Researcher: How can a small protein grip a surface that mixes exposed backbone, greasy side chains and charges, when every polar group it buries must give up water? The target is a GP-PDE domain-containing protein from Bacillus safensis, possibly just one domain of it, and the minibinder has 73 residues.

Target: MYIIAHRGSSSAAPENTIAAFDLAVQQGADYIELDVQLTMDQHVAVIHDDTVNRTTNGSGLVKSYTLDRLKKLDAGSWFDSQYANERIPTLQEILKRYAHRVGILIEIKHPKRQIGIEKAVVDIINRFAYSRHIMVQSFDANALQRVKAYAPSLRTAFIIKPSAFKLTKKKNSGVQLLCQLP

Starting binder: MRQFILNQREDPNFPGDIIITVRLVDDPSEPVATVYMNPSDEDRIRIVFDDDDDIRELIQEIVAALRQFFESQ

The predicted pose of the binder on its target:
């Protein structure tokens, strides 16, 4: 299949930062996977949580920050002090730096909390010639339908947890099925 | 509701990775979706779509087909 670096090389560098993505590419990942949130002034930030508290020195909702304020936060020291210069990237910065070098897997989550995220993401993707190496994924089928309405040729992935199929991990002939639960 | 052909294989280069191609019974010439189950991303099953105009209904139908497929294993 493919090696997917979830939020970059997030076990070795702070998740969703340039440091984590650089390390993932250096380690031979086929895709870097990232998460997106809208800022107050409608920029697309690369961050997993809807708040900044866990992965920065700040507090509060991403959507309550302008991009300029968001860019002042330290996004690396929570992981290790050597990363104190890491900042929350924008999606545009990530695509500019990586889309010609590695596959990009963009997750849209909680679209009802982020009105306009699908169009904002597609508008940024459309600025780059490498769109076939970019895929948008979501647990939300309506978000993917909206992405397809804006960009019919863009590859999309619906994500679903194995528990939706009552699957448990099992070692046999490549099938990860164990039992059905009521 | 559409009927599908599901074919499972293991990636020879990545043991334990499962790929399921999803084809329409009425037009099996090319997959309408590809399902990836990757042990390194054990939290997620990915259903990848290429050229569909309305994927919401297709997603629901493929999820139902996958449920039946896994139940029959």
């Amino acid at each position: 299949m493919y090696i997917i670096a979830h939020r970059g090389s997030s076990s070795a560098a702070p998740e969703n930062t340039i440091a984590a993505f650089d390390l993932a590419v250096q380690q031979g990942a086929d895709y870097i996977e990232l998460d997106v949130q809208l800022t107050m002034d409608q920029h697309v930030a690369v961050i997993h949580d809807d708040t900044v508290n866990r992965t920065t020195n700040g507090s509060g909702l991403v959507k309550s920050y302008t991009l300029d304020r968001l860019k002042k936060l330290d996004a690396g020291s929570w992981f290790d002090s050597q990363y104190a210069n890491e900042r929350i990237p924008t999606l545009q910065e990530i695509l500019k730096r990586y889309a010609h070098r590695v596959g990009i897997l963009i997750e849209i989550k909680h679209p009802k909390r982020q009105i306009g995220i699908e169009k904002a993401v597609v508008d940024i993707i459309n600025r780059f010639a490498y769109s076939r190496h970019i895929m948008v994924q979501s647990f939300d089928a309506n978000a993917l339908q909206r992405v397809k309405a804006y960009a019919p040729s863009l590859r999309t992935a619906f994500i679903i947890k194995p528990s939706a199929f009552k699957l448990t991990k099992k070692k046999n002939s490549g099938v990860q099925l164990l039992c059905q639960l009521p | 509701m559409r009927q599908f052909i599901l074919n499972q294989r293991e990636d020879p280069n990545f043991p334990g990775d499962i790929i399921i191609t999803v084809r329409l019974v009425d037009d099996p010439s090319e997959p309408v979706a590809t399902v990836y189950m990757n042990p390194s991303d054990e939290d997620r099953i990915r259903i990848v779509f290429d050229d569909d105009d309305d994927i919401r209904e297709l997603i629901q139908e493929i999820v139902a087909a996958l449920r039946q497929f896994f139940e029959s294993q």

Modeller: All the structures and binding effects here are computed, not measured.

Researcher: Round 1 is I55V. The binder's helix residue Ile55 rests against the target's Leu144 and Lys148. Does this compromise recognition?

Modeller: No, predicted recognition is essentially unaffected. Valine loses Leu144 but keeps Lys148 and a backbone hydrogen bond to Gln145. The starting design remains the template for further mutations.

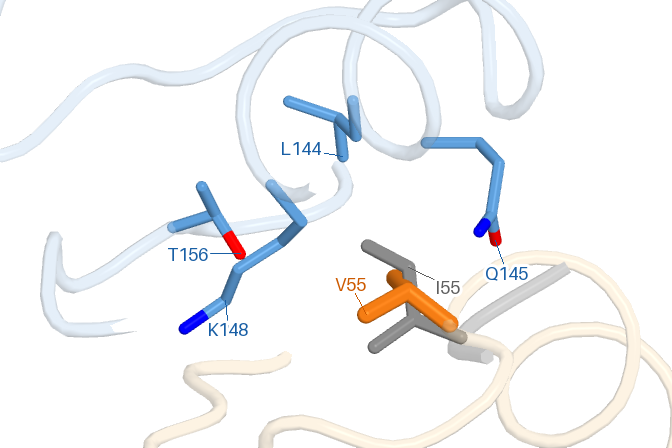
I55V beside target Leu144, Gln145 and Lys148, with the old side chain gray, the new one orange and target residues blue. Here and below, any dashes link polar atoms that lie close in one sampled model; the discussion ignores those that don't recur across predictions.

Researcher: Round 2 is R56K, at a helix arginine that hydrogen-bonds to target Asn142. True or false: binding changes very little.

Modeller: True, as predicted. Lysine, also long and positive, preserves that bond. The template stays.

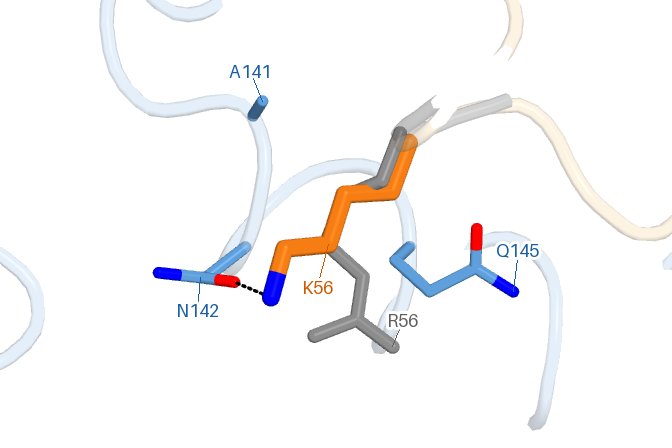
R56K near target Ala141, Asn142 and Gln145.

Researcher: Round 3 combines D11E, R46K and F70L. Binder Asp11 bonds to the backbone of target Met1, Arg46 contacts Gln137 and Ile159, and Phe70 lies against Phe165, Leu167 and Leu177. Is the hold reduced?

Modeller: Yes, the predicted hold is far weaker. Glu11 loses the hydrogen bond, Lys46 loses Ile159, and Leu70 loses Phe165. Any of these losses could contribute.

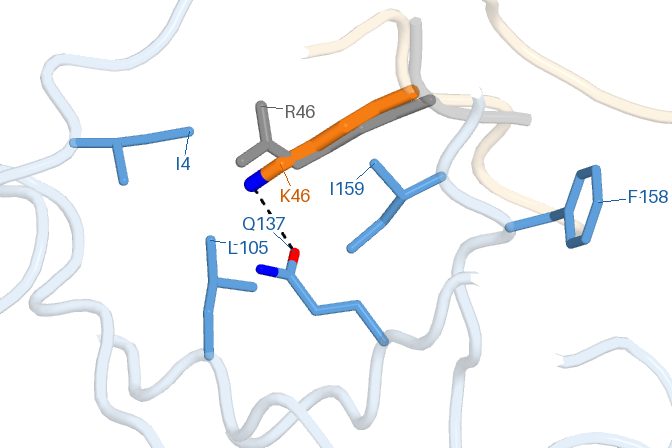
R46K near target Gln137, Phe158 and Ile159.

Researcher: Round 4 joins I55V to I18T, at a strand residue grazing target Gly174, and R56A, at the Asn142 partner. How does affinity compare?

Modeller: It is predicted to match the template closely, so nothing carries forward. Thr18 makes no lasting contact, and Ala56 meets Ala141 and Gln145 instead of Asn142, suggesting that bond is dispensable.

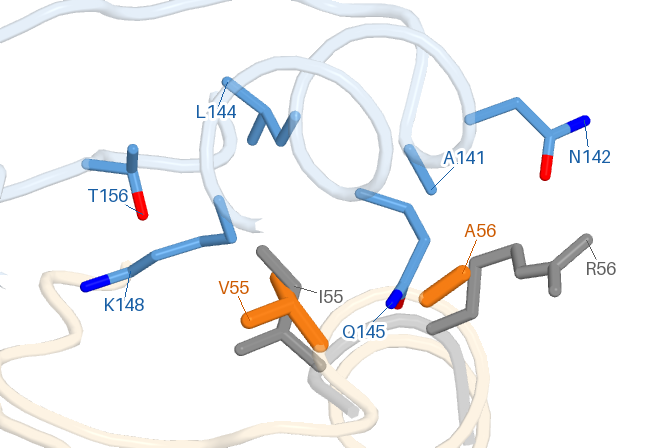
I55V and R56A near target Ala141, Asn142, Leu144 and Gln145.

Researcher: Round 5 is G16F, at a loop glycine with no stable target contact. Does recognition suffer?

Modeller: No, the prediction hardly moves, and Gly16 stays. The added ring finds no steady partner either.

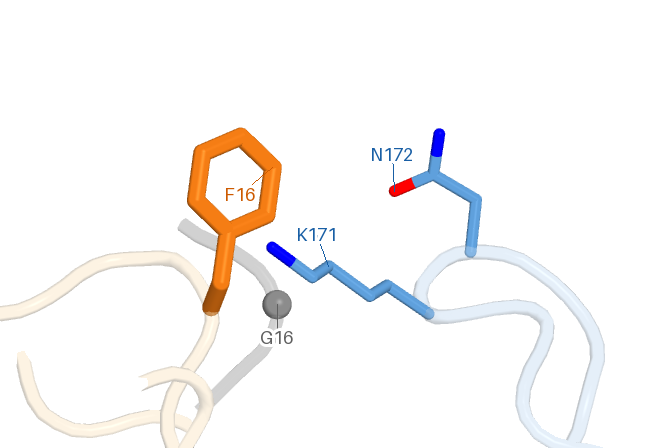
G16F with target Lys171 and Asn172.

Researcher: Round 6 is L66E. Leu66, in the binder's helix, leans on target Phe165. True or false: little changes.

Modeller: False; predicted binding deteriorates sharply, and no reliable bound arrangement emerges. Burying a carboxylate against an aromatic ring probably costs too much lost hydration.

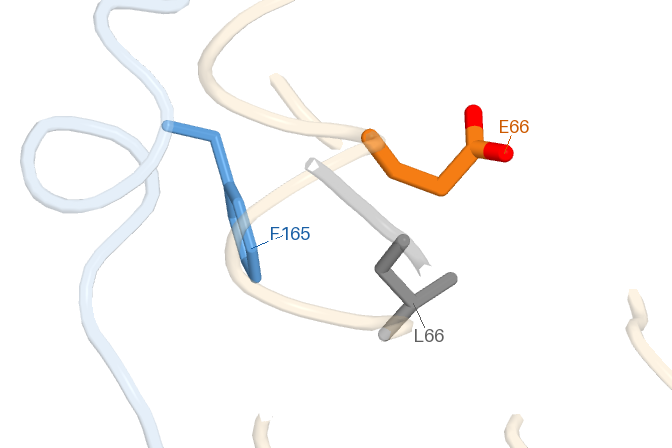
L66E laid onto the earlier design's pose, beside target Phe165.

Researcher: Round 7 is F14H, at a loop residue touching target Met1. Does the hold loosen?

Modeller: No, the modelled hold becomes firmer, and this is the new template. His14 touches both Met1 and Tyr2, so a smaller, polar ring may suit this end of the target. Farther away, binder Arg44 no longer sits close to the like charge of target Lys109, which may also help.

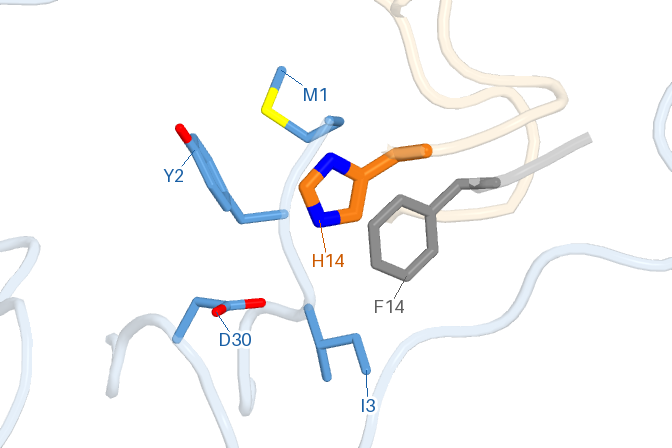
F14H near target Met1, Tyr2 and Ile3.

Researcher: Round 8 brings P39K, E42H and R44F, all in one loop. Pro39 and Glu42 lack steady contacts in this template, while Arg44 forms salt bridges with target Glu33 and Glu107. How does the variant compare?

Modeller: Its predicted affinity falls short. Lys39 finds no partner, His42 brushes Pro162, and Phe44 lies against Phe139, Lys161 and Pro162. Losing the salt bridges is a plausible cause, though it is not isolated.

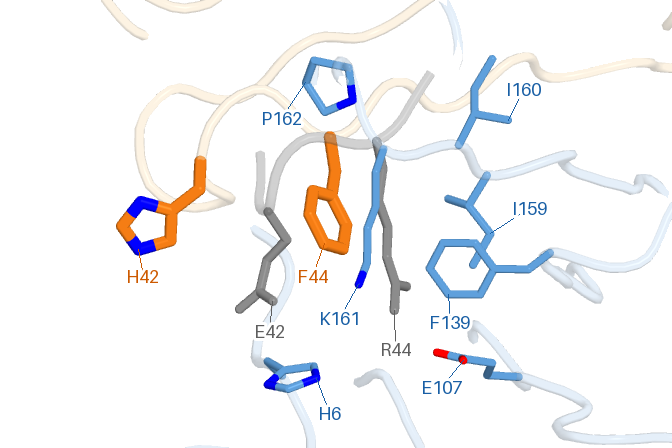
R44F and E42H near target Glu107, Phe139, Lys161 and Pro162.

Researcher: Round 9 combines I55V, R56K and L66V, at the helix contacts to target Leu144, Asn142 and Phe165, respectively. Is recognition compromised?

Modeller: Yes, in the prediction. The binder shifts, both valines lose their grip on the target, and Lys56 moves to Lys148. The first two mutations were tolerated singly on the earlier template, so suspicion falls on L66V or the combination.

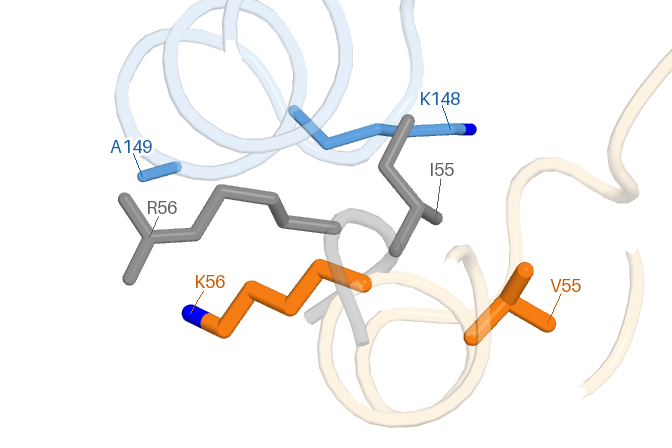
R56K and I55V near target Lys148 and Ala149, with the old binder laid onto the new pose.

Researcher: Round 10 makes S40T, D51Q and D54Y. These loop residues only skim the target, at Gln176, around Lys148 and at Gln145, respectively. True or false: binding barely changes.

Modeller: False; computed binding deteriorates. Thr40 gains hydrogen bonds to the backbone of Tyr2 and Ile4, but Gln51 and Tyr54 make no lasting contact. The binder repositions and its Asp50 loses a salt bridge to Arg155, so the losses may outweigh the new bonds.

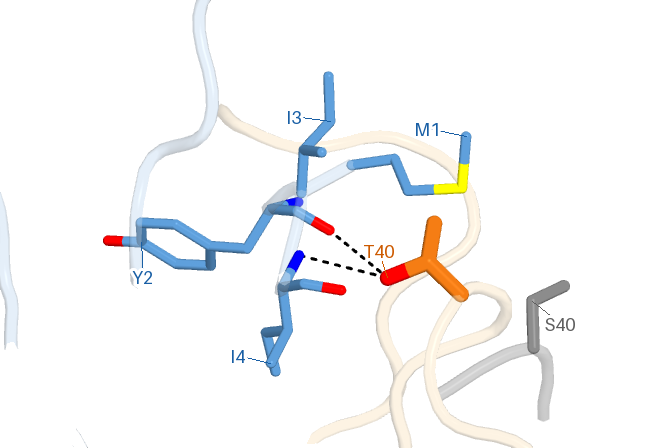
S40T near target Met1, Tyr2 and Ile4, with the old binder laid onto the new pose.

Researcher: Round 11 combines I55V with M37L, at a strand residue without steady target contact, and F70M, where the ring touches Phe165 and Leu167. Is the hold reduced?

Modeller: Yes, it is predicted to weaken. The pose moves, Leu37 stays unengaged, Val55 loses Leu144, and Met70 loses Leu167. Thinner hydrophobic coverage at both ends of the helix may be responsible.

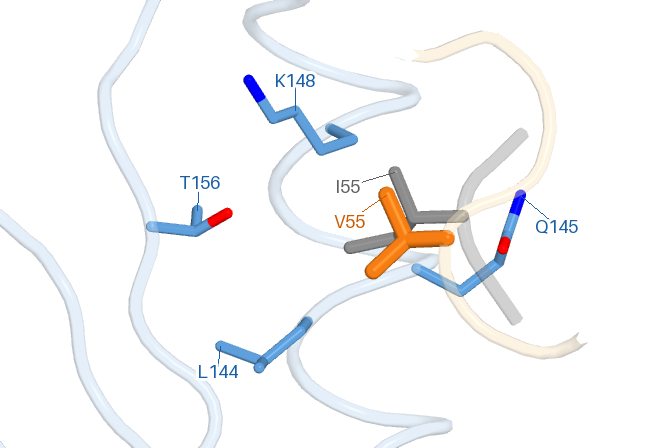
I55V near target Leu144, Gln145 and Lys148.

Researcher: Round 12 is D17E, E42Q and R56V. Asp17 touches target Met1, Glu42 has no steady partner, and Arg56 bonds to Asn142. Where does affinity stand?

Modeller: About level in the prediction, so the template stays. Glu17 moves to Tyr2, Gln42 makes only glancing contacts, and Val56 rests on Ala141, Asn142 and Gln145, apparently without needing a charge.

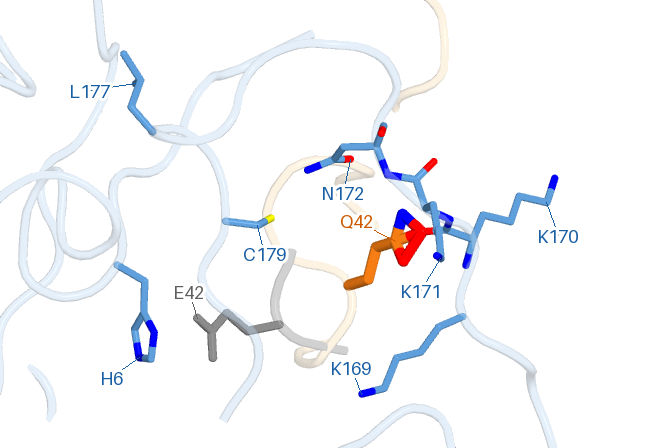
E42Q near target Lys169 and Cys179.

Researcher: Round 13 is R67G, at a helix arginine lying against target Phe165. Does it compromise recognition?

Modeller: No, predicted recognition is about the same, and the template is retained. Glycine scarcely reaches the ring, but binder Val63, Leu66 and Phe70 probably cover it well enough.

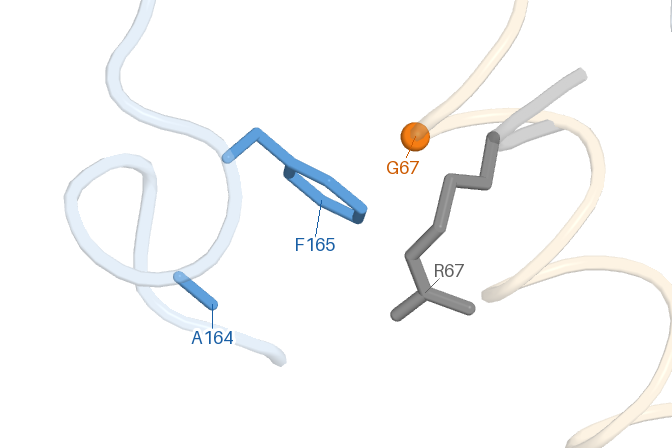
R67G beside target Ala164 and Phe165.

Researcher: Round 14 is R56A alone, at the residue contacting target Asn142 and Gln145. True or false: binding changes very little.

Modeller: True, as modelled, and the template stays. Asn142 is lost, but the bond to Gln145 survives. It comes from the binder's backbone, which may explain why lysine, valine and alanine can all serve here.

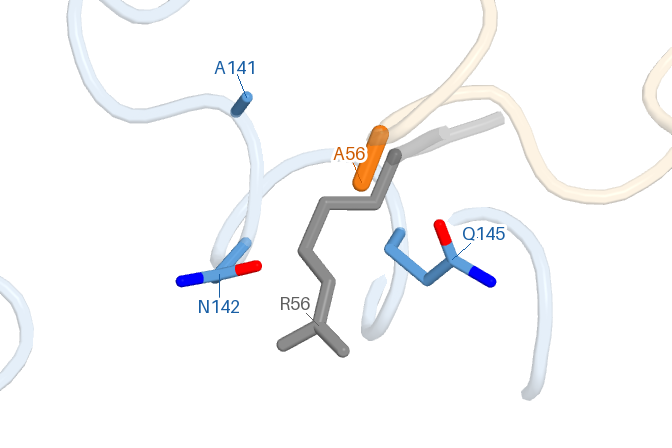
R56A near target Ala141, Asn142 and Gln145.

Researcher: Round 15 is I47T. Binder Ile47 pairs backbone to backbone with target Phe158 and presses against its side chain. Does the hold slacken?

Modeller: Yes, the predicted hold is greatly reduced, leaving no dependable pose. Threonine suits strands, but it is smaller and carries a hydroxyl, probably a poor fit against that ring.

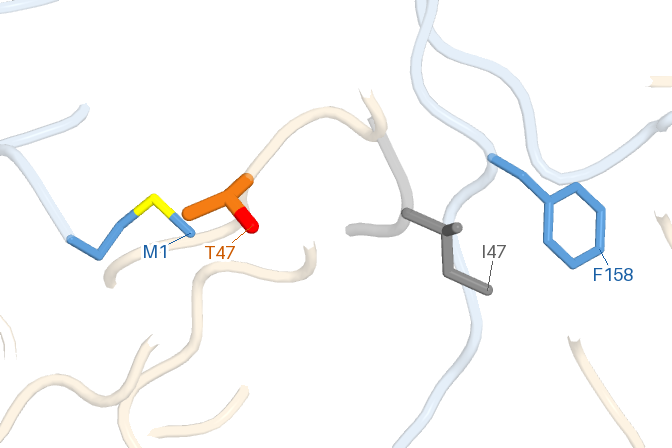
I47T laid onto the earlier design's pose, with target Met1 and Phe158.

Researcher: Round 16 is I45L. On the same strand, Ile45 pairs with target Ile160 and nestles among Ile160, Pro162 and Phe165. How does it compare?

Modeller: Predicted affinity closely matches the template, which keeps Ile45. Leucine gives up Pro162 but retains the pairing and the other two contacts, so similar hydrophobic bulk seems sufficient.

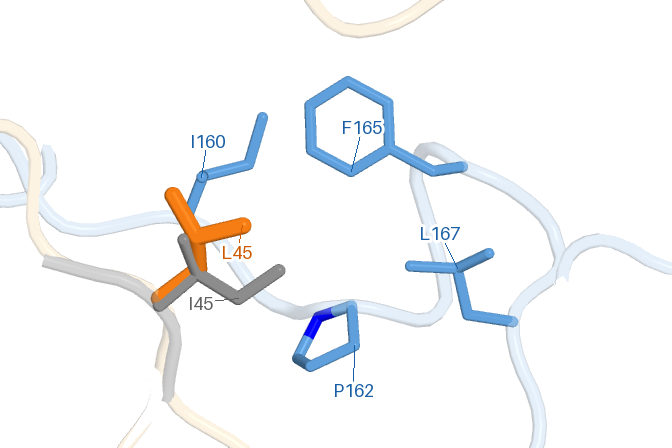
I45L among target Ile160, Pro162 and Phe165.

Researcher: Round 17 makes N38I, E42P and F49P. Asn38 grazes target Met1 and Tyr2, Glu42 has no steady partner, and Phe49 pairs with the backbone of Thr156. Is recognition compromised?

Modeller: No, predicted recognition improves, and all three enter the template. Ile38 settles on Tyr2 and Ile4, Pro42 meets Gln176, and binder Arg44 gains a hydrogen bond to His6. Pro49, lacking an amide hydrogen, loses the Thr156 pairing. Better loop packing may outweigh that loss, but no single mutation can take the credit.

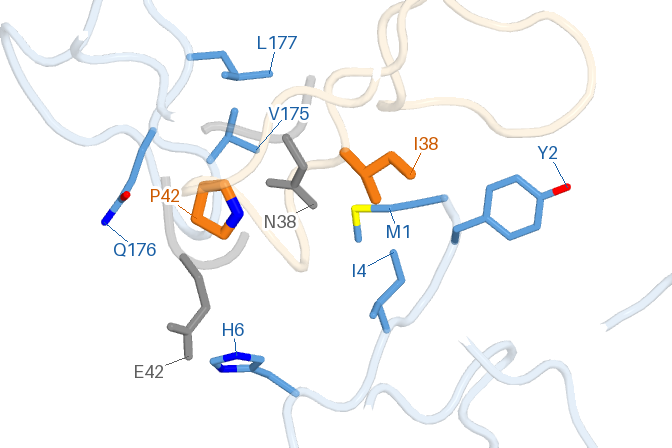
N38I and E42P near target Tyr2, Ile4 and Gln176.

Researcher: Round 18 is I45N, at the residue among target Ile160, Pro162 and Phe165. True or false: binding changes very little.

Modeller: False; predicted binding deteriorates severely. The binder shifts, and asparagine keeps the Ile160 pairing but loses Pro162 and Phe165. Since leucine was tolerated, this pocket seems to need a nonpolar side chain.

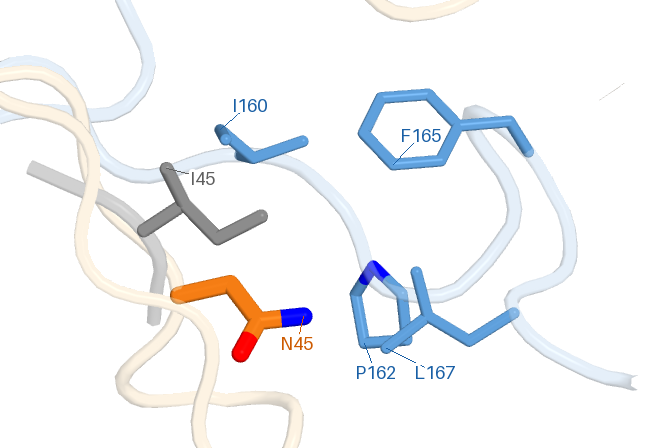
I45N among target Ile160, Pro162 and Phe165.

Researcher: Which design is best overall?

Modeller: The one from round 17, carrying F14H, N38I, E42P and F49P. It is predicted to bind far better than the start, with a confidently modelled interface.

Final binder: MRQFILNQREDPNHPGDIIITVRLVDDPSEPVATVYMIPSDPDRIRIVPDDDDDIRELIQEIVAALRQFFESQ

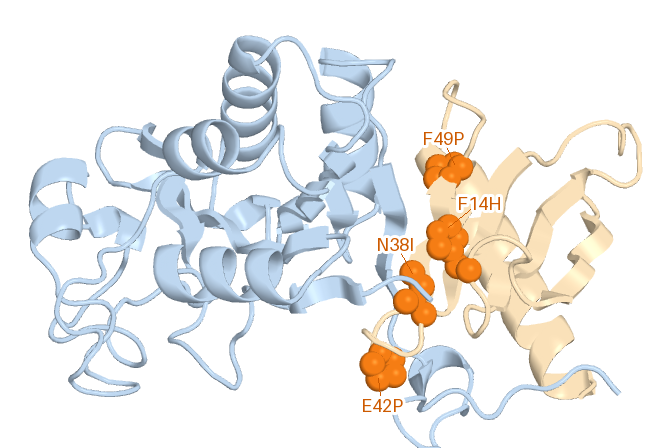
The final complex, with the target pale blue, the binder pale orange and the changed side chains as orange spheres.

Researcher: What does this target want from a binder?

Modeller: The predictions favor a strand paired with target Phe158 and Ile160, with isoleucine or leucine at binder position 45 and isoleucine at 47. They favor hydrophobic cover for target Phe165 from Leu66 and, less certainly, Phe70. On evidence from combined mutations, they also favor keeping Arg44 by target Glu107 and Arg46 by Gln137 and Ile159. At the target's N-terminus, His14 is preferred, and Ile38 adds nonpolar packing as part of a beneficial trio.

Binder positions 16, 56 and 67 appear permissive. The things to avoid are polar or charged side chains at 45, 47 and 66, and probably trimming several hydrophobic helix contacts at once.